The starting design was a 93-residue minibinder that lay with its second and third helices against SdhE, an FAD assembly factor from an Alphaproteobacteria bacterium.

Target sequence: MNTAHSEDVESRRKRLRFRSHYRGMKEMDLLMGSFAVSHIDEFGHEQLDFYEALLDADDLDVWSWITGKPAPNDFDTPVLQMIRDFKFYEHNN

Starting design: SKKIVAEYEKKVKAKVAEFKKKYDAAKKAGASDFELYKIASNSLKAIQKVVDKYYIANGGKYAKELPKIMAQAVNEIKEIAKDVFSGKALLNQ

This is the structural model for those sequences.
Amino acid sequence: MNTAHSEDVESRRKRLRFRSHYRGMKEMDLLMGSFAVSHIDEFGHEQLDFYEALLDADDLDVWSWITGKPAPNDFDTPVLQMIRDFKFYEHNN
Amino acid sequence: SKKIVAEYEKKVKAKVAEFKKKYDAAKKAGASDFELYKIASNSLKAIQKVVDKYYIANGGKYAKELPKIMAQAVNEIKEIAKDVFSGKALLNQ
């Protein structure tokens, strides 16, 4: 056994990638799905912890934090900021 | 193997049926669009958690089968609840 975590990081990346594509809101399906394709392979377990928390949160809340509202401390992480920066197609400020 | 995947699929289908019953009853009772959204959103999260549990418990072995089962269930929920997953309801938040 060569892992220091209960879930292997490659397996976790795959699992959270497919979770990213199947949200509910069309906007979130597209944004989170595309974000995961582009970025999830660079995440270690700590970043995946932050990302999984976002996937577990209510999609309307996450959408509000991505589109301009402050996030609670537990969700105000570098991963959230990466997602904010990724969604450049929605509007020009 | 396929026996594990079939048991998982059965559990997911049971959750979709439970959702439909709850959603239809709430709609008949005059629940608001936001209340109906919450029922649907909570059911999507519950299905995602079942998928996660089985994926993790099996060491990621079913990376092809589990996403398909999840996608099918999520699409069924989105079709049943399409009126509350439209952009109109969510954009007026």
């Amino acid at each position: 056994m060569n892992t220091a975590h209960s879930e292997d990081v490659e397996s976790r990346r795959k699992r959270l990638r497919f979770r990213s594509h199947y949200r509910g809101m069309k906007e979130m399906d597209l944004l989170m799905g595309s974000f995961a394709v582009s970025h999830i392979d660079e995440f270690g377990h700590e970043q995946l912890d932050f990302y999984e928390a976002l996937l577990d949160a209510d999609d309307l809340d996450v959408w509000s934090w991505i589109t301009g509202k402050p996030a609670p401390n537990d969700f105000d992480t570098p991963v959230l900021q990466m997602i904010r920066d990724f969604k450049f197609y929605e509007h020009n400020n | 193997s396929k026996k594990i995947v079939a048991e998982y699929e059965k559990k997911v289908k049971a959750k979709v049926a439970e959702f439909k019953k709850k959603y239809d009853a709430a709609k008949k009772a005059g629940a608001s669009d936001f209340e109906l959204y919450k029922i649907a959103s909570n059911s999507l999260k519950a299905i995602q958690k079942v998928v996660d549990k089985y994926y993790i418990a099996n060491g990621g072995k079913y990376a092809k089968e589990l996403p398909k089962i999840m996608a099918q269930a999520v699409n069924e929920i989105k079709e049943i609840a399409k009126d509350v997953f439209s952009g109109k309801a969510l954009l007026n938040q």

Every structure and binding effect here was computed, not measured.

The binder's helix 2 ran from Phe34 and Tyr37, beside the target's Asp58 and Leu60, to Tyr55 and Ile56, beside the target's Arg15. Between them, Lys38, Lys45, Lys49 and Asp52 formed salt bridges. Helix 3 covered the target's Phe18, Tyr22 and Gly24 with mostly nonpolar side chains. This design was the first reference, and each round was made from and compared with the best design so far.

Round 1 tried I56E in helix 2, and if I had to sum up the prediction in a word, it would be worse, by a wide margin. Ile56 had rested against the target's Glu7 and Arg15. The glutamate variant could not be placed reliably, so repulsion from Glu7 was only a possible explanation.

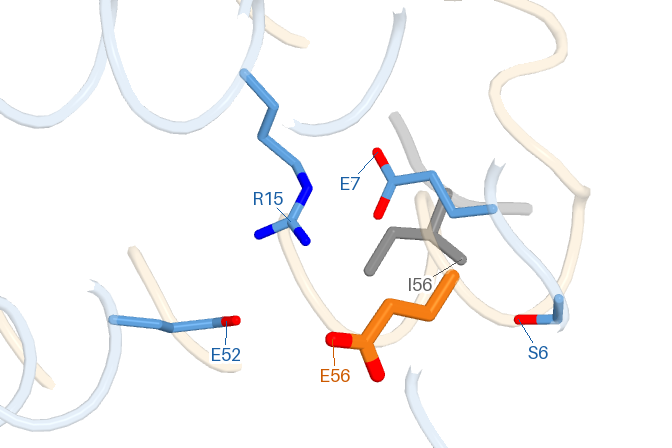
I56E, with the old side chain in gray, the new one in orange, and the target's Ser6, Glu7, Arg15 and Glu52 in blue. Only one of the repeated predictions is pictured each time, with dashes for its possible hydrogen bonds; the text follows the consensus of the predictions, so the two can differ.

In round 2, the predicted outcome of I56Q was a loss of binding. Glutamine kept contact with the target's Arg15 but not Glu7, and the binder's terminal Gln93 left the target's Leu60. Since glutamine is uncharged, repulsion could not be the whole story at this position.

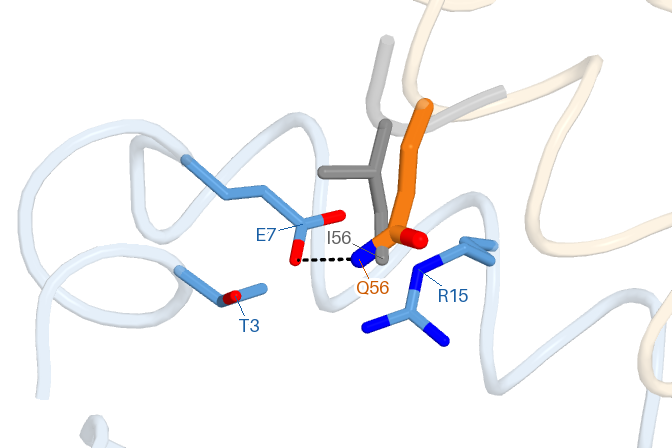
I56Q beside the target's Thr3, Glu7 and Arg15.

In round 3, I56M weakened predicted binding. Methionine, though nonpolar, also met only the target's Arg15, and the Gln93 contact again disappeared. Together, these substitutions suggested that isoleucine's compact, branched shape fitted here better than a longer, flexible chain.

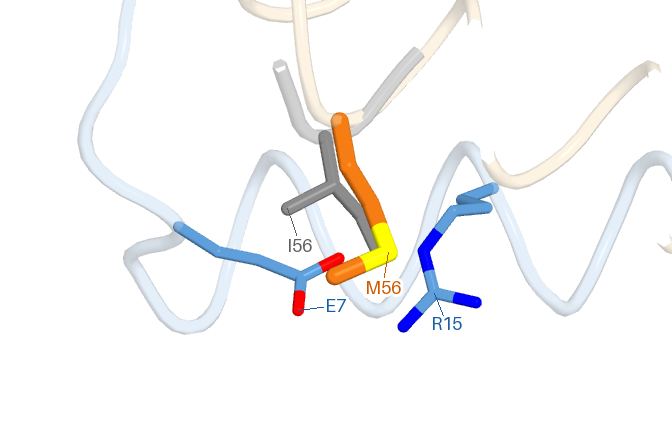
I56M with the target's Glu7 and Arg15.

Round 4 combined Y37M in helix 2 with Q93S at the tail, and the prediction was much worse. Tyr37 had hydrogen-bonded to the target's Asp58 and lain against Leu60, which Gln93 also touched. Methionine has no hydroxyl to make that bond, but with no trustworthy model of the complex, neither substitution could be singled out.

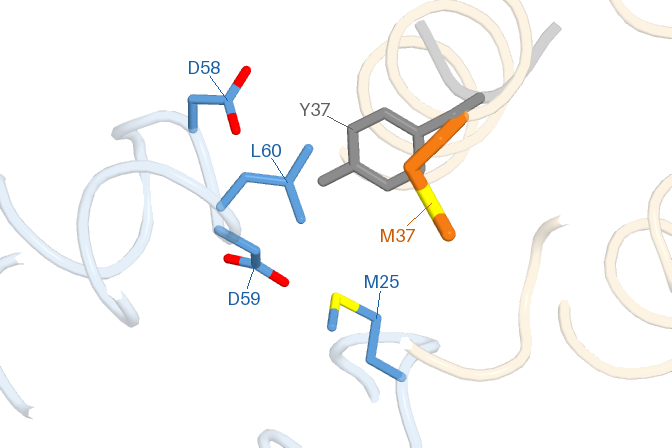
Y37M near the target's Met25, Asp58, Asp59 and Leu60.

In round 5, the computed outcome of A71F and F85W, both in helix 3, was a loss of binding. Phe71 kept alanine's contact with the target's Tyr22, while Trp85 stayed on Gly24 and added a backbone-to-backbone hydrogen bond with Lys26. However, the binder's Ile56, Leu90 and Gln93 let go of the target's Glu7, Met25 and Leu60, respectively. The larger rings may have disturbed the fit at both ends.

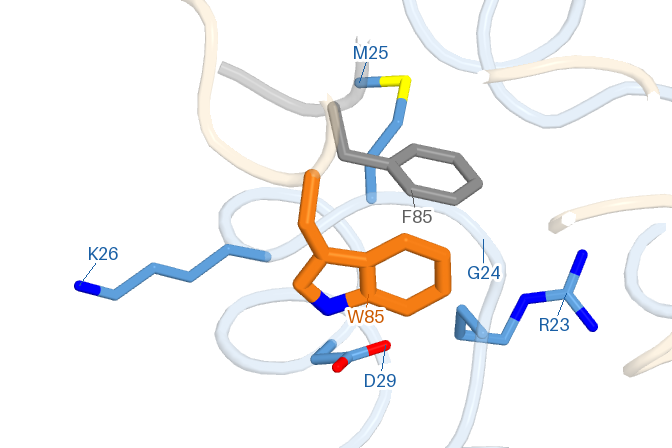
F85W with the target's Arg23, Gly24, Met25, Lys26 and Asp29.

In round 6, K45Q and Y55N in helix 2 greatly weakened predicted binding. Lys45, although close to the target's like-charged Arg23, had touched Asp56, bonded to the Ala57 backbone and formed a salt bridge with Asp59. Tyr55 had covered the target's Ser11, Arg15 and Phe18. The pair removed a charge and a ring at once, and the variant's placement was too uncertain to show which mattered.

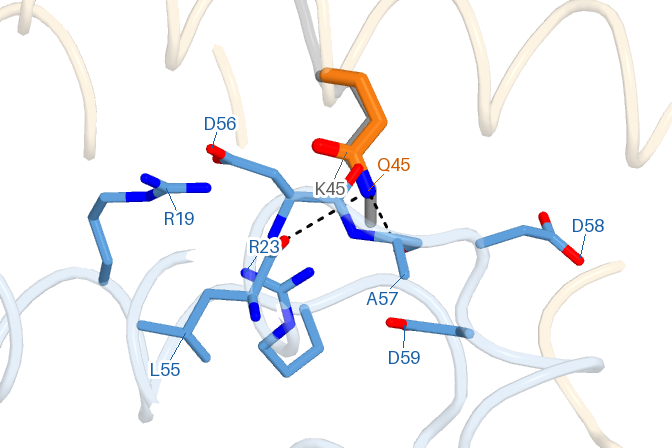
K45Q among the target's Arg19, Arg23 and Leu55 through Asp59.

Round 7 tried Y8N in helix 1, and the prediction, in a word, was better. Neither side chain touched the target consistently. Elsewhere, the binder's Met70 gained contact with the target's Arg19, and Gln93 lost Leu60. The contacts did not clearly explain the gain, which may have been indirect. Y8N was carried into the new reference.

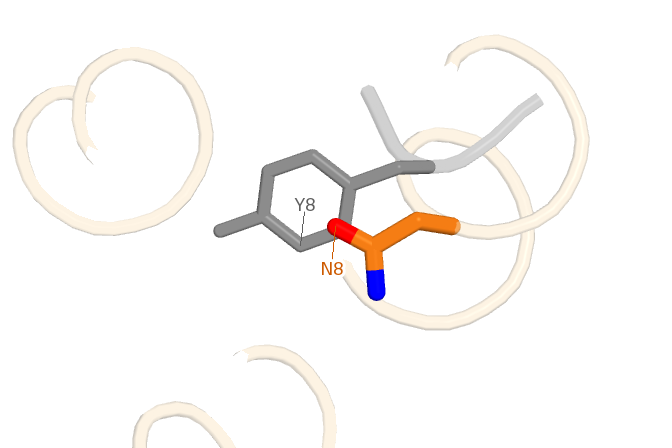
Y8N, with no target residue close enough to be drawn.

In round 8, the predicted outcome of P67F and L90D, both in helix 3, was a gain in binding. Pro67 had touched only the target's Phe18, whereas phenylalanine also reached Lys14 and Arg15. Asp90 gave up leucine's contact with the target's Leu60, and the binder's Gln48 lost a hydrogen bond to Arg19. An aromatic ring plausibly suited Phe18 and the long hydrocarbon stems of its basic neighbours, though neither substitution was tried alone. Both joined Y8N in the reference.

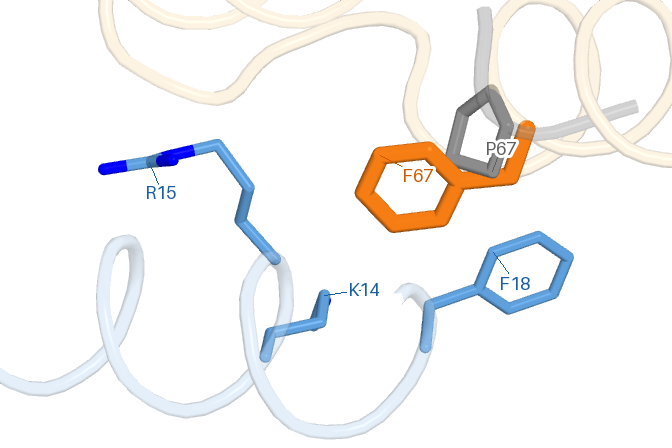
P67F with the target's Lys14, Arg15 and Phe18.

In round 9, A71F and K78Y in helix 3 weakened modelled binding. Ala71 now touched the target's Phe18 and Tyr22, but phenylalanine kept only Tyr22. Tyr78 traded lysine's salt bridge with the target's Asp29 for a hydrogen bond, bonded to the Gly24 backbone and reached Tyr22. On helix 2, Gln48 gained a bond to the target's Arg23, but Tyr37 lost its bonds to Asp58 and the Leu60 backbone. Both pairs containing A71F had fared worse, hinting at limited room there without proving it.

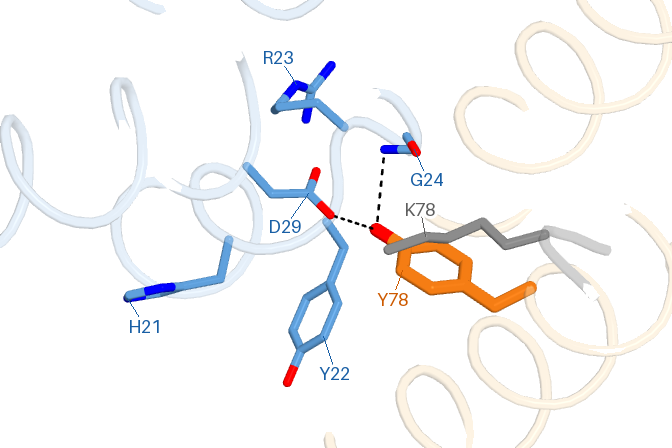
K78Y beside the target's His21, Tyr22, Arg23, Gly24 and Asp29.

Round 10 paired V51L in helix 2 with G87V in helix 3, and the one-word prediction was worse. Position 51 made no lasting target contact before or after. Val87 reached the target's Glu27, which glycine had not, while the binder's Ala71 slipped off Phe18. A nonpolar group beside a carboxylate may have offered little, but the cause remained unclear.

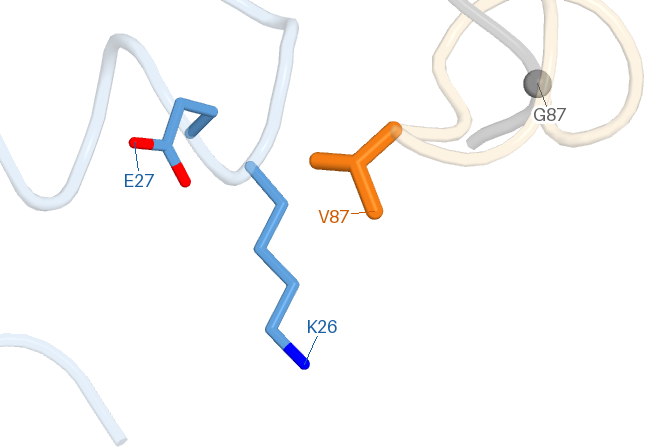
G87V near the target's Lys26 and Glu27, with the old binder laid onto the new pose.

In round 11, the outcome of Y55F was no real change in predicted binding. In the reference, Tyr55 hydrogen-bonded to the backbone of the target's Ser11. Phenylalanine lost that bond but still lay against Ser11 and Arg15, so the hydroxyl appeared dispensable. The reference kept tyrosine.

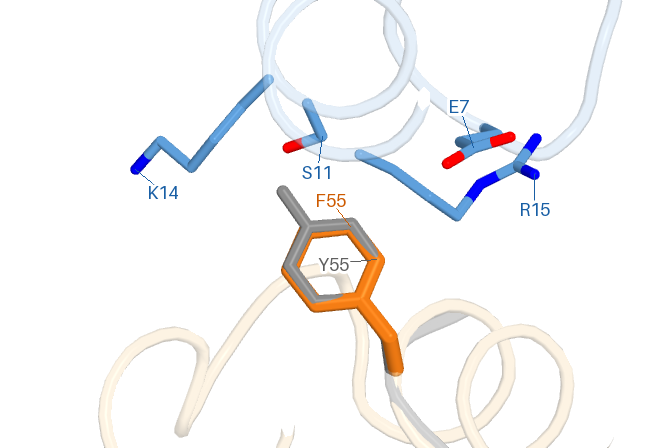
Y55F with the target's Glu7, Ser11, Lys14 and Arg15.

In round 12, Y37R weakened predicted binding. Arginine formed a salt bridge with the target's Asp58 and still touched Leu60, but lacked tyrosine's hydrogen bond to the Leu60 backbone. The binder's Lys78 gained a bond to the target's Arg23 backbone. Complementary charge apparently could not replace a rigid ring that offered both a flat surface and a hydroxyl.

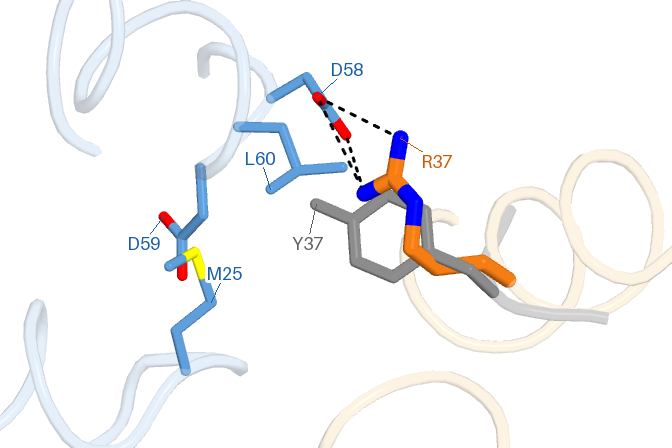
Y37R beside the target's Met25, Asp58, Asp59 and Leu60.

Round 13 combined F34Y with Y55F in helix 2, and the prediction was, in a word, neutral. Tyr34 sat against the target's Leu60 as phenylalanine had, and Phe55 again kept Ser11 and Arg15 without the hydrogen bond. Either ring seemed adequate at both positions, and the reference stayed unchanged.

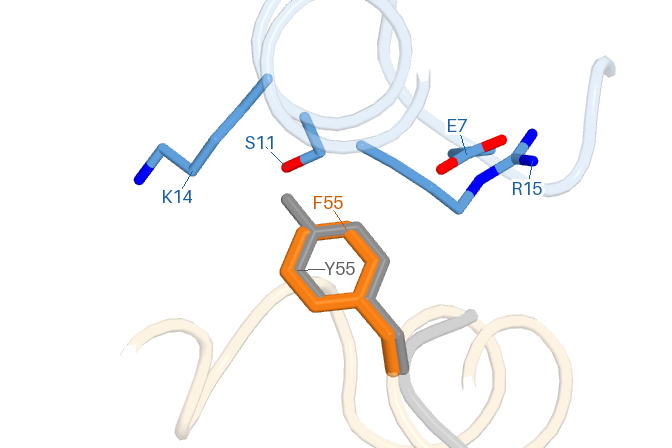
Y55F near the target's Glu7, Ser11, Lys14 and Arg15.

In round 14, the modelled outcome of Y37N in helix 2 and A89Y in helix 3 was a loss of binding. Asn37 only grazed the target's Leu60 and lost tyrosine's hydrogen bonds. Tyr89 settled against Leu60, where alanine had merely brushed Met25. The binder's Lys78 left Gly24 and bonded to the Arg23 backbone, and Ala71 lost Phe18. Asparagine was probably too short to stand in for tyrosine, though A89Y could have contributed.

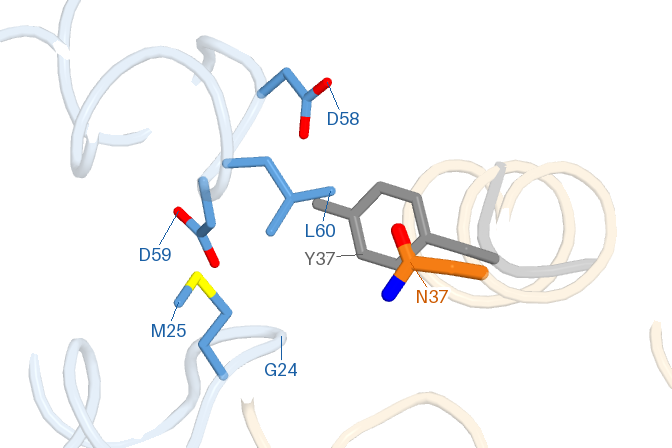
Y37N with the target's Gly24, Met25, Asp58, Asp59 and Leu60.

In round 15, A63D and N92I, at opposite ends of helix 3, sharply weakened predicted binding. Asp63 lost alanine's faint contact with the target's Lys14. Ile92 met the target's Leu60 and Trp63, where asparagine had made no regular contact, but the binder's Met70 lost Arg19. These modest changes did not explain so large a drop.

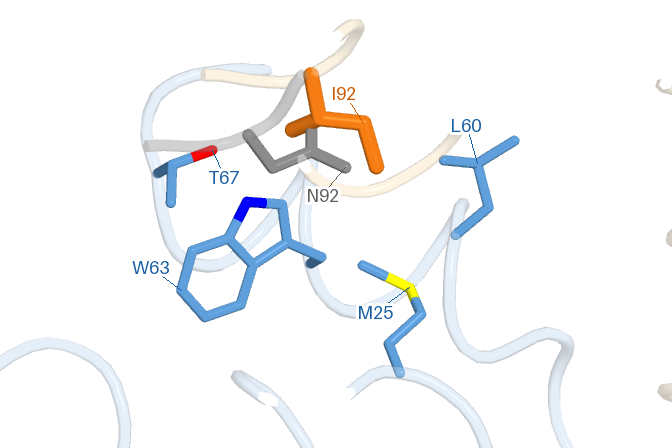
N92I near the target's Met25, Leu60, Trp63 and Thr67.

Round 16 paired S41T with Y55D in helix 2, and I would sum up the prediction as neutral. Position 41 moved its light contact from the target's Asp58 to Asp59. Asp55 kept the target's Arg15, lost Ser11 and sat near the like-charged Glu7. The binder's Tyr37 gave up Asp58 and the Leu60 backbone to bond with Asp59, while Lys78 bonded to the Gly24 backbone. A ring at position 55 thus seemed optional, casting suspicion on K45Q in round 6 without isolating it. Neither substitution was kept.

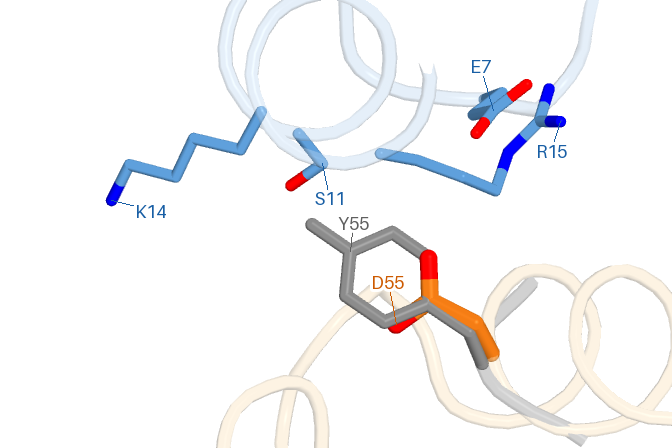
Y55D with the target's Glu7, Ser11, Lys14 and Arg15.

The best design was the reference from round 8, carrying Y8N, P67F and L90D. It was predicted to bind far better than the start, with a confidently modelled interface.

Final design: SKKIVAENEKKVKAKVAEFKKKYDAAKKAGASDFELYKIASNSLKAIQKVVDKYYIANGGKYAKELFKIMAQAVNEIKEIAKDVFSGKADLNQ

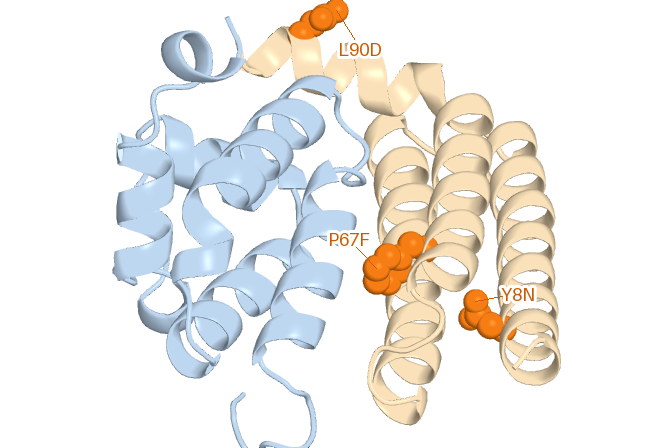
The final complex, with the target in pale blue, the binder in pale orange and the side chains that differ from the start as orange spheres.

For this target, the predictions favored a binder with tyrosine at position 37, beside the target's Asp58 and Leu60, and branched isoleucine at 56, against Glu7 and Arg15. The best design covered the target's Phe18 and Tyr22 with nonpolar Phe67, Met70, Ala71 and Val74, and Gly24 with Phe85. Its Lys38, Lys45, Lys49 and Lys78 faced acidic parts of the target, and its Asp52 paired with Arg15 and Arg19, although none of these charges was tested alone. Binder position 34 accepted either phenylalanine or tyrosine, and position 55 tolerated phenylalanine or, alongside S41T, aspartate.

The predictions argued against replacing the binder's Tyr37 or putting long, flexible side chains at 56. Less certainly, they disfavored bulk at 71 and removing the lysines at 45 and 78. New contacts near the binder's C-terminus, at 87, 89 or 92, appeared only in pairs predicted to bind more weakly, so extra contact alone was a poor guide.